# Editing an antibody Fv against a MIP18 family-like protein

The target was the MIP18 family-like domain-containing protein from Caldisericum exile.

Target sequence: MNELERKIIEALKKVKDPETGNDIISENLVYGFTPKEQYIKVFVSFEGSTPTCNFCKAISWTIIDKISSEIISALKEIGFETVEVVEELNPKLIYKAG

Starting Fv, with the heavy and light chains each numbered sequentially: VH: QVQLVQSGAEVKKPGASVKVSCKASGYTFTRYLISWVRQAPGQGLEWMGVILTPDKIIYAQKLQGRVTMTTDTSTSTAYMELRSLRSDDTAVYYCARLLIRRMDVWGQGTTVTVSS VL: DIQMTQSPSSLSASVGDRVTITCRASEDIDDAVSWYQQKPGKAPKLLIYAADRLQTGVPSRFSGSGSGTDFTLTISSLQPEDFATYYCQQYYDGITFGQGTKLEIK

The two are predicted to dock like this:
């Protein structure tokens, strides 16, 4: 694992899942990332953890948006200018970009 | 330790407004949601709503139009304002931290008494 | 609105008894039920969520079961500190609570 990859993982470990209180790396919510210069795409598995109940879905989308915003902020702090957060098994599903 | 601390008791006349505060500590405020619940004397719990974002709040239908819920992230504080008070708004008002499936941390409650 | 009908409304029991409280939803709500304990003058305390998941720090004598419309909270061996009012709550569509069950010492 190179120094850039280590920095990315350290940044992502600061992002917590509010449902569990654990960081998103420790929970295996992050499946990978592809950095290119000042751009990075982060592959996450949020579809597998979305509950089926109607109210739960509304709350879950709000929490997904908060986590995605924290991912973007954390990676911008280490030097990325553009961050995309996408579903790992369906990367056309973009949760947030910034 | 995770804690929600609410403002003190209020006595109001019918037609007035009340604004209750709920200060969070011991966790990252913006990571979680705050919901409000009230309880009239001798009665059960009644959900009032949840703040999803500053611009998106879900209010209980019974209270729509009379209640405003807001946050101040710089002070880690949530607010609930109830307008056009009636005697049947007399209750203890709670804030609670809402997760997907549960309200895991509750404030101590704020007694609001509405009497003529 | 989804109504939660709780029964019984009150119950007398002795220390050591097994206690069962039920909650019925007006429609199928999957497992979207939580249970709370409330003592006089205190805020509610979460016991169970997702029908059968025990909240961290809650004694194992508390358990929950059910899915669909019928849900049960069980206390396997009643302790003196368990005398309180218990509420079920649905979170399938909005949030509504049952009317409560007051558990009193016999």
């Amino acid at each position: 694992m190179n120094e850039l990859e280590r920095k990315i993982i350290e940044a992502l470990k600061k992002v917590k899942d509010p449902e569990t209180g654990n960081d998103i790396i420790s929970e295996n919510l992050v499946y990978g990332f592809t950095p290119k210069e000042q751009y990075i795409k982060v592959f996450v598995s949020f579809e597998g953890s979305t509950p089926t109940c109607n109210f739960c879905k509304a709350i879950s989308w709000t929490i997904i948006d908060k986590i995605s915003s924290e991912i973007i902020s954390a990676l911008k702090e280490i030097g990325f200018e553009t961050v995309e957060v996408v579903e790992e098994l369906n990367p056309k599903l973009i949760y947030k970009a910034g | 330790q995770v804690q929600l601390v609410q403002s003190g008791a209020e006595v109001k006349k019918p037609g007035a407004s009340v604004k209750v505060s709920c200060k969070a500590s011991g966790y990252t405020f913006t990571r979680y949601l705050i919901s409000w619940v009230r309880q009239a004397p001798g009665q059960g719990l009644e959900w009032m709503g949840v703040i999803l974002t500053p611009d998106k709040i879900i209010y209980a239908q019974k209270l729509q139009g009379r209640v405003t819920m807001t946050t101040d992230t710089s002070t880690s504080t949530a607010y609930m304002e109830l307008r056009s008070l009636r005697s049947d708004d007399t209750a203890v008002y709670y804030c609670a931290r809402l997760l997907i499936r549960r309200m895991d941390v509750w404030g101590q409650g704020t007694t609001v008494t509405v009497s003529s | 609105d989804i109504q939660m009908t709780q029964s019984p409304s009150s119950l007398s029991a002795s220390v050591g008894d097994r206690v069962t409280i039920t909650c019925r939803a007006s429609e199928d709500i999957d497992d979207a039920v939580s249970w709370y304990q409330q003592k006089p003058g205190k805020a509610p305390k979460l016991l169970i969520y997702a029908a059968d998941r025990l909240q961290t720090g809650v004694p194992s004598r508390f358990s929950g079961s059910g899915s669909g419309t019928d849900f049960t909270l069980t206390i396997s061996s009643l302790q003196p500190e368990d005398f309180a009012t218990y509420y079920c709550q649905q979170y399938y569509d909005g949030i509504t609570f049952g009317q409560g069950t007051k558990l009193e010492i016999k």

All structures here were predicted, and every binding outcome was computed from them rather than measured.

## 1. Light Y92Q

Light Y92Q, in CDR-L3, left predicted binding unchanged. The tyrosine had packed against target C53 and made a backbone-to-backbone hydrogen bond with target F55. Glutamine kept the packing but not the bond, and light D30 also lost its hydrogen bond to target T52. The aromatic ring seemed dispensable, and the starting design remained the template.

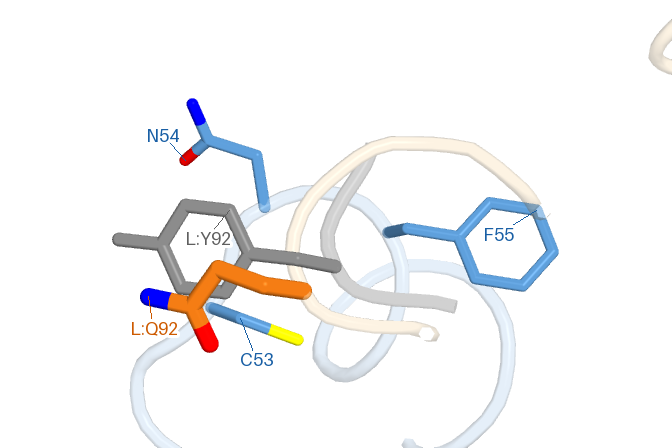
Light Y92Q is shown beside target C53, N54 and F55, with the old side chain in gray, the new one in orange and target residues in blue. Throughout, dashed lines are the polar contacts of just the one model drawn; some don't hold up in repeat predictions, and the text doesn't count them.

## 2. Heavy T30N

Heavy T30N, in CDR-H1, made no appreciable difference to predicted binding. Threonine and asparagine both hydrogen-bonded to target K66 through their backbone. A main-chain bond can survive a change of side chain, which probably explained the tolerance. The edit was not kept.

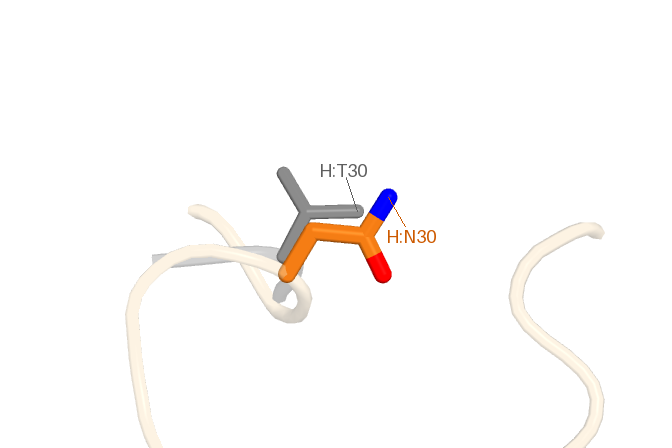
Heavy T30N is shown with no target residue near enough to be drawn.

## 3. Heavy L99V

With heavy L99V in CDR-H3, predicted binding was weaker. Leucine had only grazed target P18, E19 and I59, whereas valine packed against E19, and heavy I58 gained packing on target F55. However, heavy R102 lost its salt bridge to target E19, and light D30 lost its bond to target T52. The shorter side chain may have shifted the loop at the expense of these polar contacts, and leucine stayed.

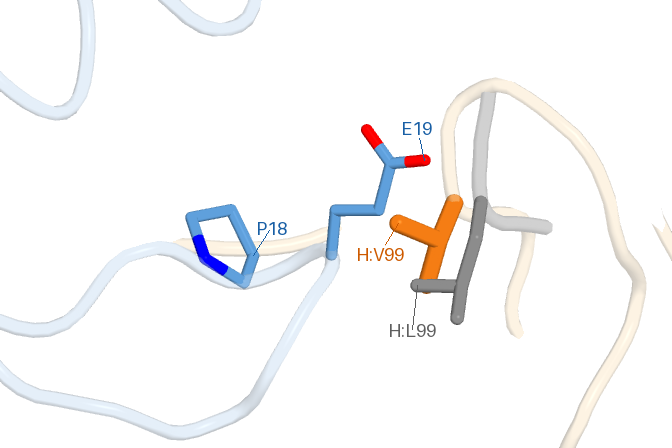
Heavy L99V is shown with target P18 and E19.

## 4. Light Y92N

Predicted binding was unchanged by light Y92N. Like glutamine, asparagine preserved the packing on target C53, while the backbone bond to target F55 and the bond from light D30 to target T52 disappeared. Either amide could apparently stand in for the ring in this setting, but neither offered an advantage. The template stayed as it was.

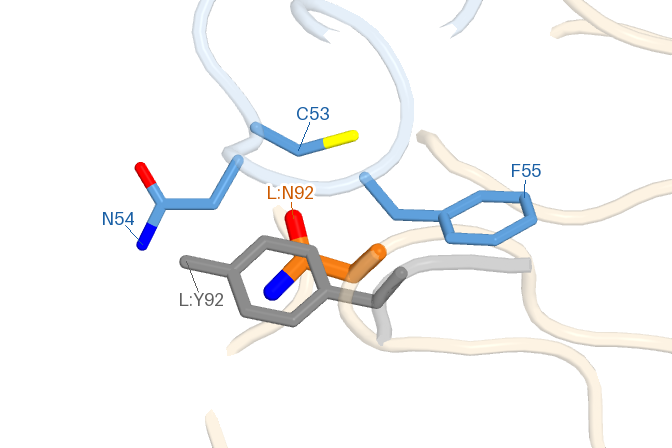
Light Y92N is shown with target C53, N54 and F55.

## 5. Light Y91R

Light Y91R, in CDR-L3, gave a predicted gain. Tyrosine had packed on target C56, while arginine only brushed target C53, F55 and C56, so its own contacts did not explain the result.

The larger changes were in the heavy chain, where L33 gained packing on target I63, I58 on target F55, and L98 on target I59. Heavy I100 lost its packing on target C56 and I63, and heavy R101 lost its salt bridge to target E19. Replacing the ring may have let the Fv settle differently, spreading hydrophobic contact along the target's helical face. This variant became the template.

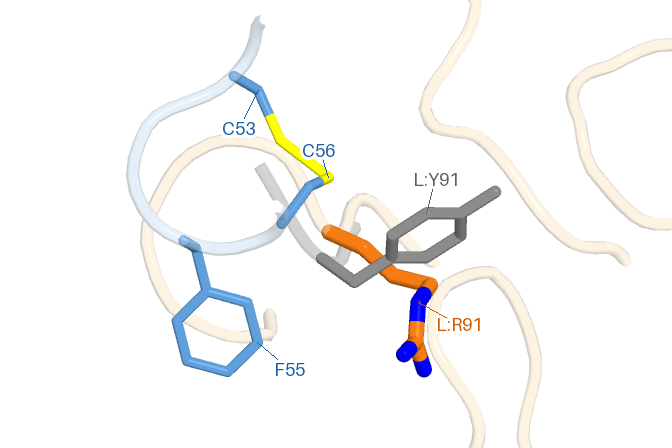
Light Y91R is shown with target C53, F55 and C56.

## 6. Heavy R101N

Heavy R101N, in CDR-H3, reduced predicted binding. In the template, the arginine's backbone hydrogen-bonded to target E19, but asparagine made only glancing contact there. Heavy I100 also gave up packing on target P51 and picked it up on target I63. Arginine may have helped position the loop, and its positive charge would have suited the nearby glutamate even without a salt bridge. It was retained.

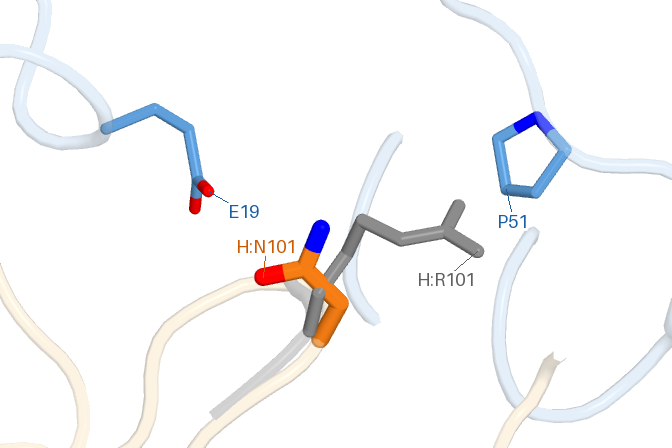
Heavy R101N is shown with target E19 and P51.

## 7. Heavy L52I

The variant with heavy L52I, in CDR-H2, was less likely to bind, by the model. Leucine had lain at the edge of contact with target I59, T62 and K66. Isoleucine packed on T62, but heavy L33 lost its packing on target I63. The new contact may have come at the price of a more useful one nearby, and the edit was dropped.

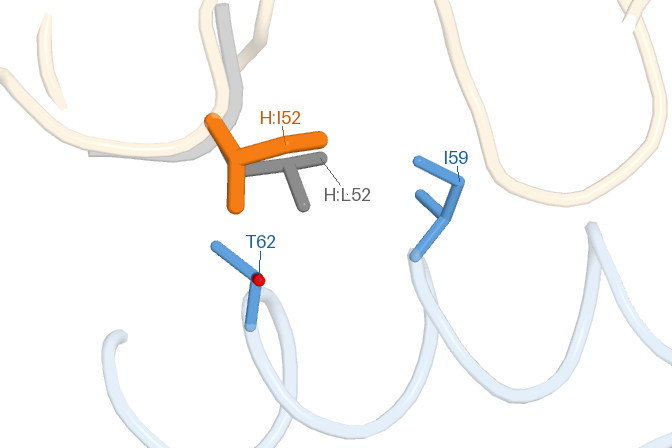
Heavy L52I is shown with target I59 and T62.

## 8. Heavy L99I

Heavy L99I produced a large predicted loss. In the current template, leucine packed on target P18 and E19. With isoleucine, no reliable bound arrangement was predicted, leaving no new contacts to inspect. The two residues are equal in size, but isoleucine, like valine, branches next to the backbone. This suggested that shape mattered here beyond hydrophobicity, and the template kept its leucine.

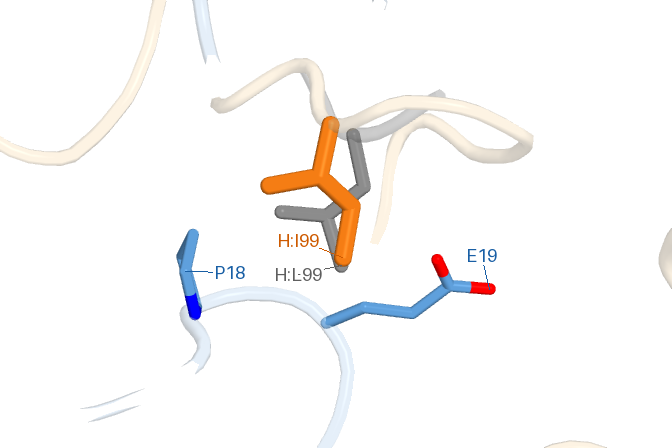
Heavy L99I is shown with target P18 and E19.

## 9. Heavy L33V

Predicted binding was weaker after heavy L33V in CDR-H1. Leucine had packed against target I59 and I63, which lie a helical turn apart and form a hydrophobic patch. Valine lost that packing and only skimmed target T62 and K66. It was probably too short to reach the patch, and it was not carried forward.

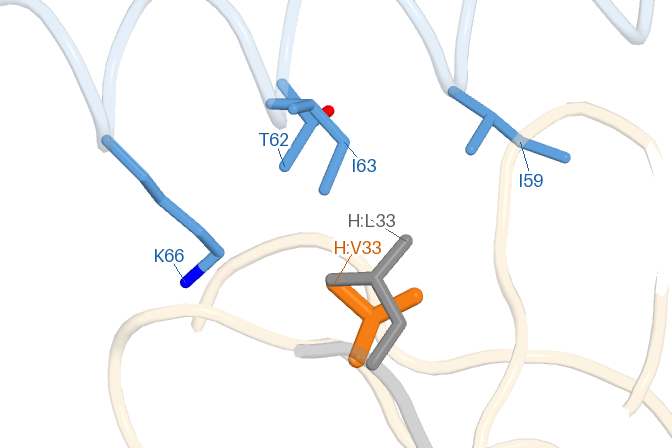
Heavy L33V is shown with target I59, T62, I63 and K66.

## 10. Heavy L52F

Heavy L52F resulted in a predicted loss. Where leucine had made only light contact, the ring packed on target A58, I59 and T62. Light D30 also hydrogen-bonded to target T52, and light Y92 made a backbone bond with target F55.

Against that, heavy L33 lost its packing on target I63, heavy I58 on target F55, and heavy L99 on target E19. As with isoleucine, closer hydrophobic contact at this position appeared to unsettle packing elsewhere. The edit was set aside.

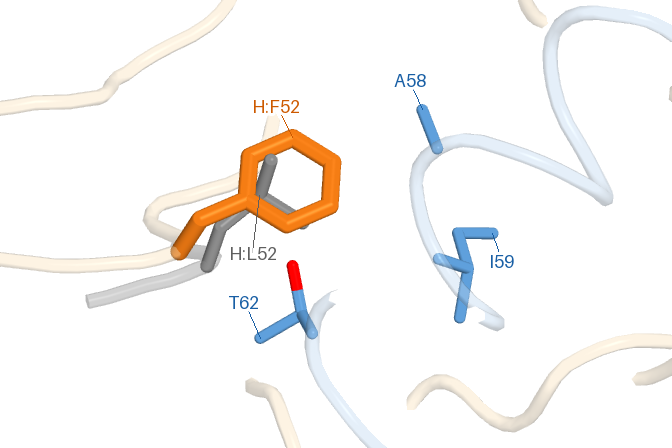
Heavy L52F is shown with target A58, I59 and T62.

## 11. Heavy Y32F

Heavy Y32F, in CDR-H1, was neutral for predicted binding. Both rings packed against target P18, a familiar pairing in which proline rests against an aromatic surface. The tyrosine hydroxyl therefore seemed to contribute little. With nothing gained, the template kept tyrosine.

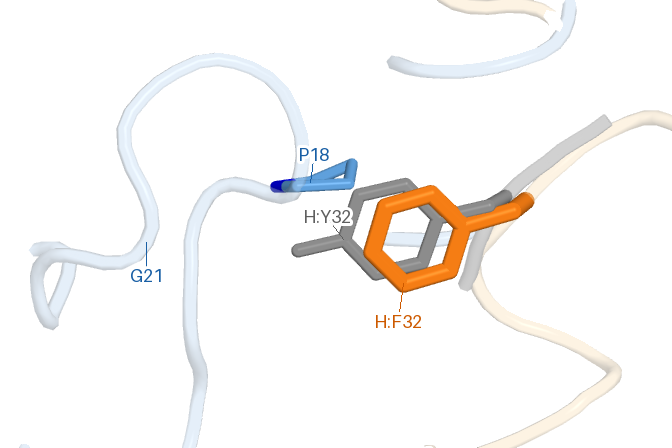
Heavy Y32F is shown with target P18 and G21.

## 12. Heavy L99K

Heavy L99K made the Fv less likely to bind, by the model. Leucine had packed on both target P18 and E19. Lysine packed only on E19 and formed no salt bridge with it, and new packing by heavy I100 on target I59 and I63 did not compensate. Since valine, isoleucine and lysine all fared worse, the site appeared to prefer leucine's particular combination of shape and nonpolar character. Lysine was not adopted.

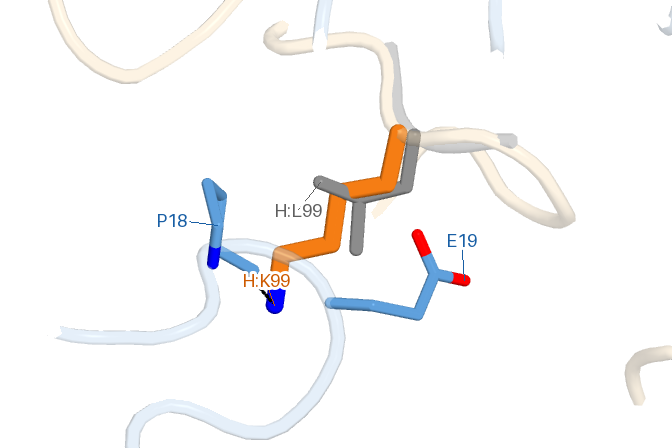
Heavy L99K is shown with target P18 and E19.

## 13. Heavy V50W

With heavy V50W in CDR-H2, predicted binding was much weaker. Valine had packed on target F55, and the tryptophan variant yielded no dependable model of the complex. Heavy W47, heavy I58 and light I95 already lay against that same phenylalanine, so there was probably no room for a bulky indole. Valine remained in the template.

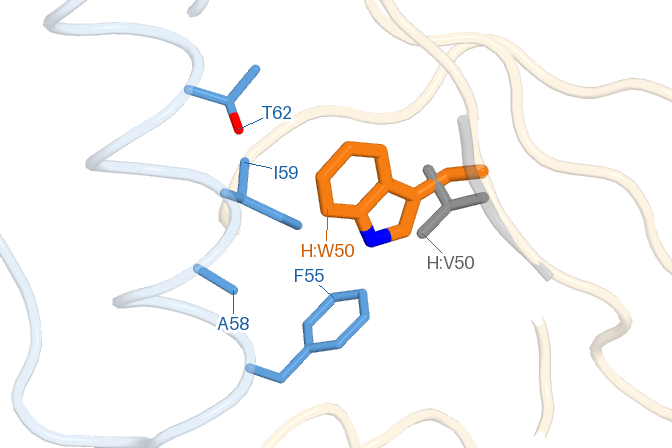
Heavy V50W is shown with target F55, A58, I59 and T62.

## 14. Heavy I58L

After heavy I58L in CDR-H2, predicted binding stayed about level. Leucine packed on target F55 as isoleucine had, and nothing changed elsewhere. Unlike heavy position 99, this site accepted either isomer, perhaps because it needed only some hydrophobic surface beside the ring. The template was left alone.

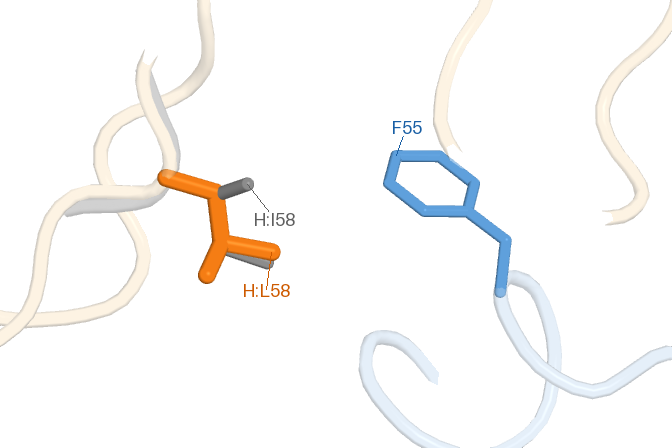
Heavy I58L is shown with target F55.

## 15. Heavy L52E

Heavy L52E left predicted binding essentially unchanged. Glutamate replaced leucine's faint contacts with packing on target I59 and T62 and a hydrogen bond to T62. Heavy K56 also bonded to that threonine, heavy I100 gained packing on target I63, and heavy R101 gained it on target P51. Heavy I58 lost its packing on target F55.

Unlike isoleucine and phenylalanine, glutamate left heavy L33 packed against target I63, which may be why it was tolerated. The added contacts brought no net benefit, and the edit was not kept.

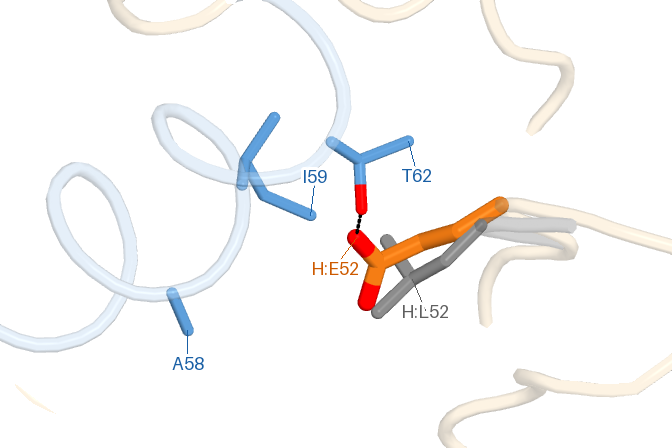
Heavy L52E is shown with target A58, I59 and T62.

## 16. Light Y92Q

Light Y92Q, now made on the template carrying light R91, improved predicted binding. Tyrosine in this template had only packed on target C53. Glutamine kept that contact and added backbone-to-backbone hydrogen bonds with target N54 and F55. Heavy L98 gained packing on target F55 and heavy I100 on target C56 and I59, although heavy I58 lost its packing on F55.

The same edit had been neutral beside light Y91, so its benefit depended on the neighboring arginine. With both rings gone, CDR-L3 may have been freer to lie against the target's backbone. This variant became the template.

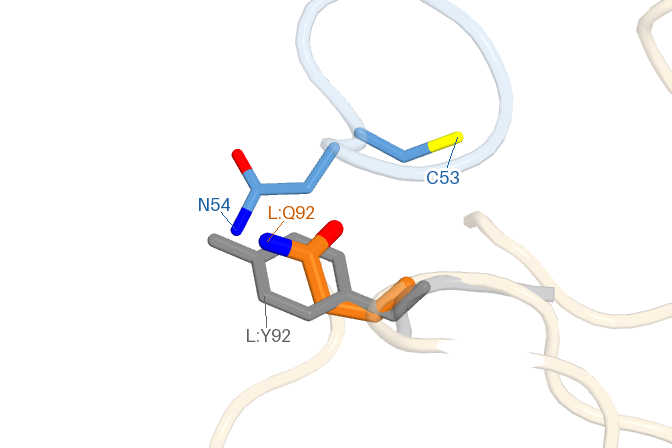
Light Y92Q is shown with target C53 and N54.

## 17. Heavy Y32R

Heavy Y32R led to a large predicted loss. Arginine still packed on target P18, as tyrosine had, and added a hydrogen bond to its backbone, but heavy L33 lost its packing on target I63. These changes did not fully explain the size of the drop. Given that phenylalanine had been tolerated, the position probably needed an aromatic ring, perhaps to support CDR-H1 as well as to meet the proline. Tyrosine was retained.

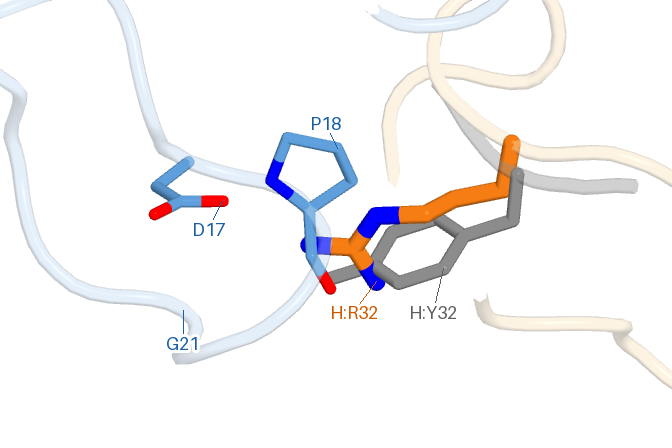
Heavy Y32R is shown with target D17, P18 and G21.

## 18. Heavy R102H

Predicted binding was sharply reduced by heavy R102H in CDR-H3. Arginine had hydrogen-bonded to the backbone of target E19, and with histidine no bound structure could be predicted with confidence. Histidine is shorter and mostly uncharged at neutral pH, so it may have lacked both the reach for that bond and the attraction to the glutamate. The edit was discarded.

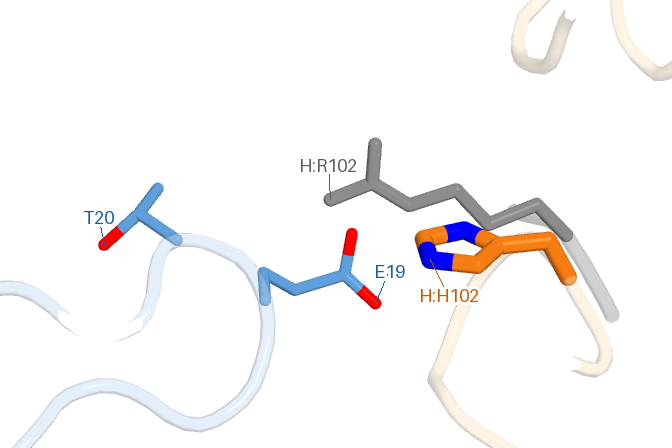
Heavy R102H is shown with target E19 and T20.

## What the predictions favored

The best design was variant 16, which carried light Y91R and light Y92Q. Its predicted binding was much stronger than that of the starting Fv, and its interface was modelled with confidence.

Final Fv: VH: QVQLVQSGAEVKKPGASVKVSCKASGYTFTRYLISWVRQAPGQGLEWMGVILTPDKIIYAQKLQGRVTMTTDTSTSTAYMELRSLRSDDTAVYYCARLLIRRMDVWGQGTTVTVSS VL: DIQMTQSPSSLSASVGDRVTITCRASEDIDDAVSWYQQKPGKAPKLLIYAADRLQTGVPSRFSGSGSGTDFTLTISSLQPEDFATYYCQQRQDGITFGQGTKLEIK

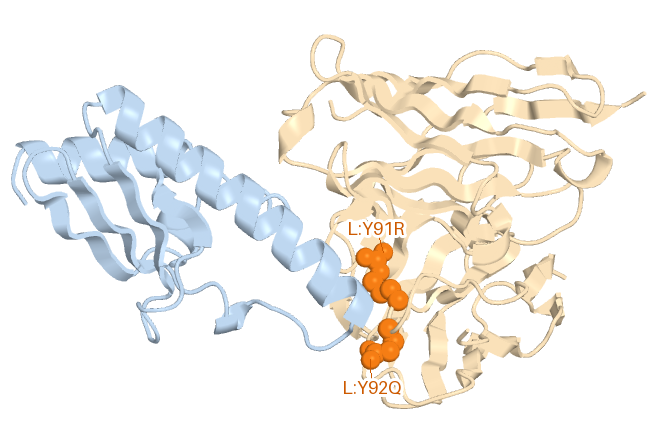
The whole final complex is shown with the target in pale blue, the binder in pale orange and the side chains that differ from the start as orange spheres.

On the target's helical face, the predictions favored well-fitted hydrophobic side chains. Target F55 was surrounded by heavy W47, V50 and L98 and light R91 and I95, while target I59 and I63 were covered by heavy L33 and I100. Heavy position 33 needed leucine's reach, and position 50 favored compact valine over tryptophan. Heavy position 58 accepted isoleucine or leucine, and position 52 leucine or glutamate.

At the target's P18 and E19 loop, the predictions favored an aromatic ring at heavy position 32, leucine at 99, and arginines at 101 and 102. Heavy R31 also formed a salt bridge with target E70, though it was never varied. Along target C53 to C56, the preferred light-chain pair was R91 with Q92, the glutamine helping only once the arginine was present.

The edits to avoid were those that appeared to crowd target F55, replaced the leucine or arginines of CDR-H3, or removed the ring beside target P18. Extra contacts at the edited residue were no guarantee of a predicted gain, and every variant that lost the packing of heavy L33 on target I63 was less likely to bind, by the model.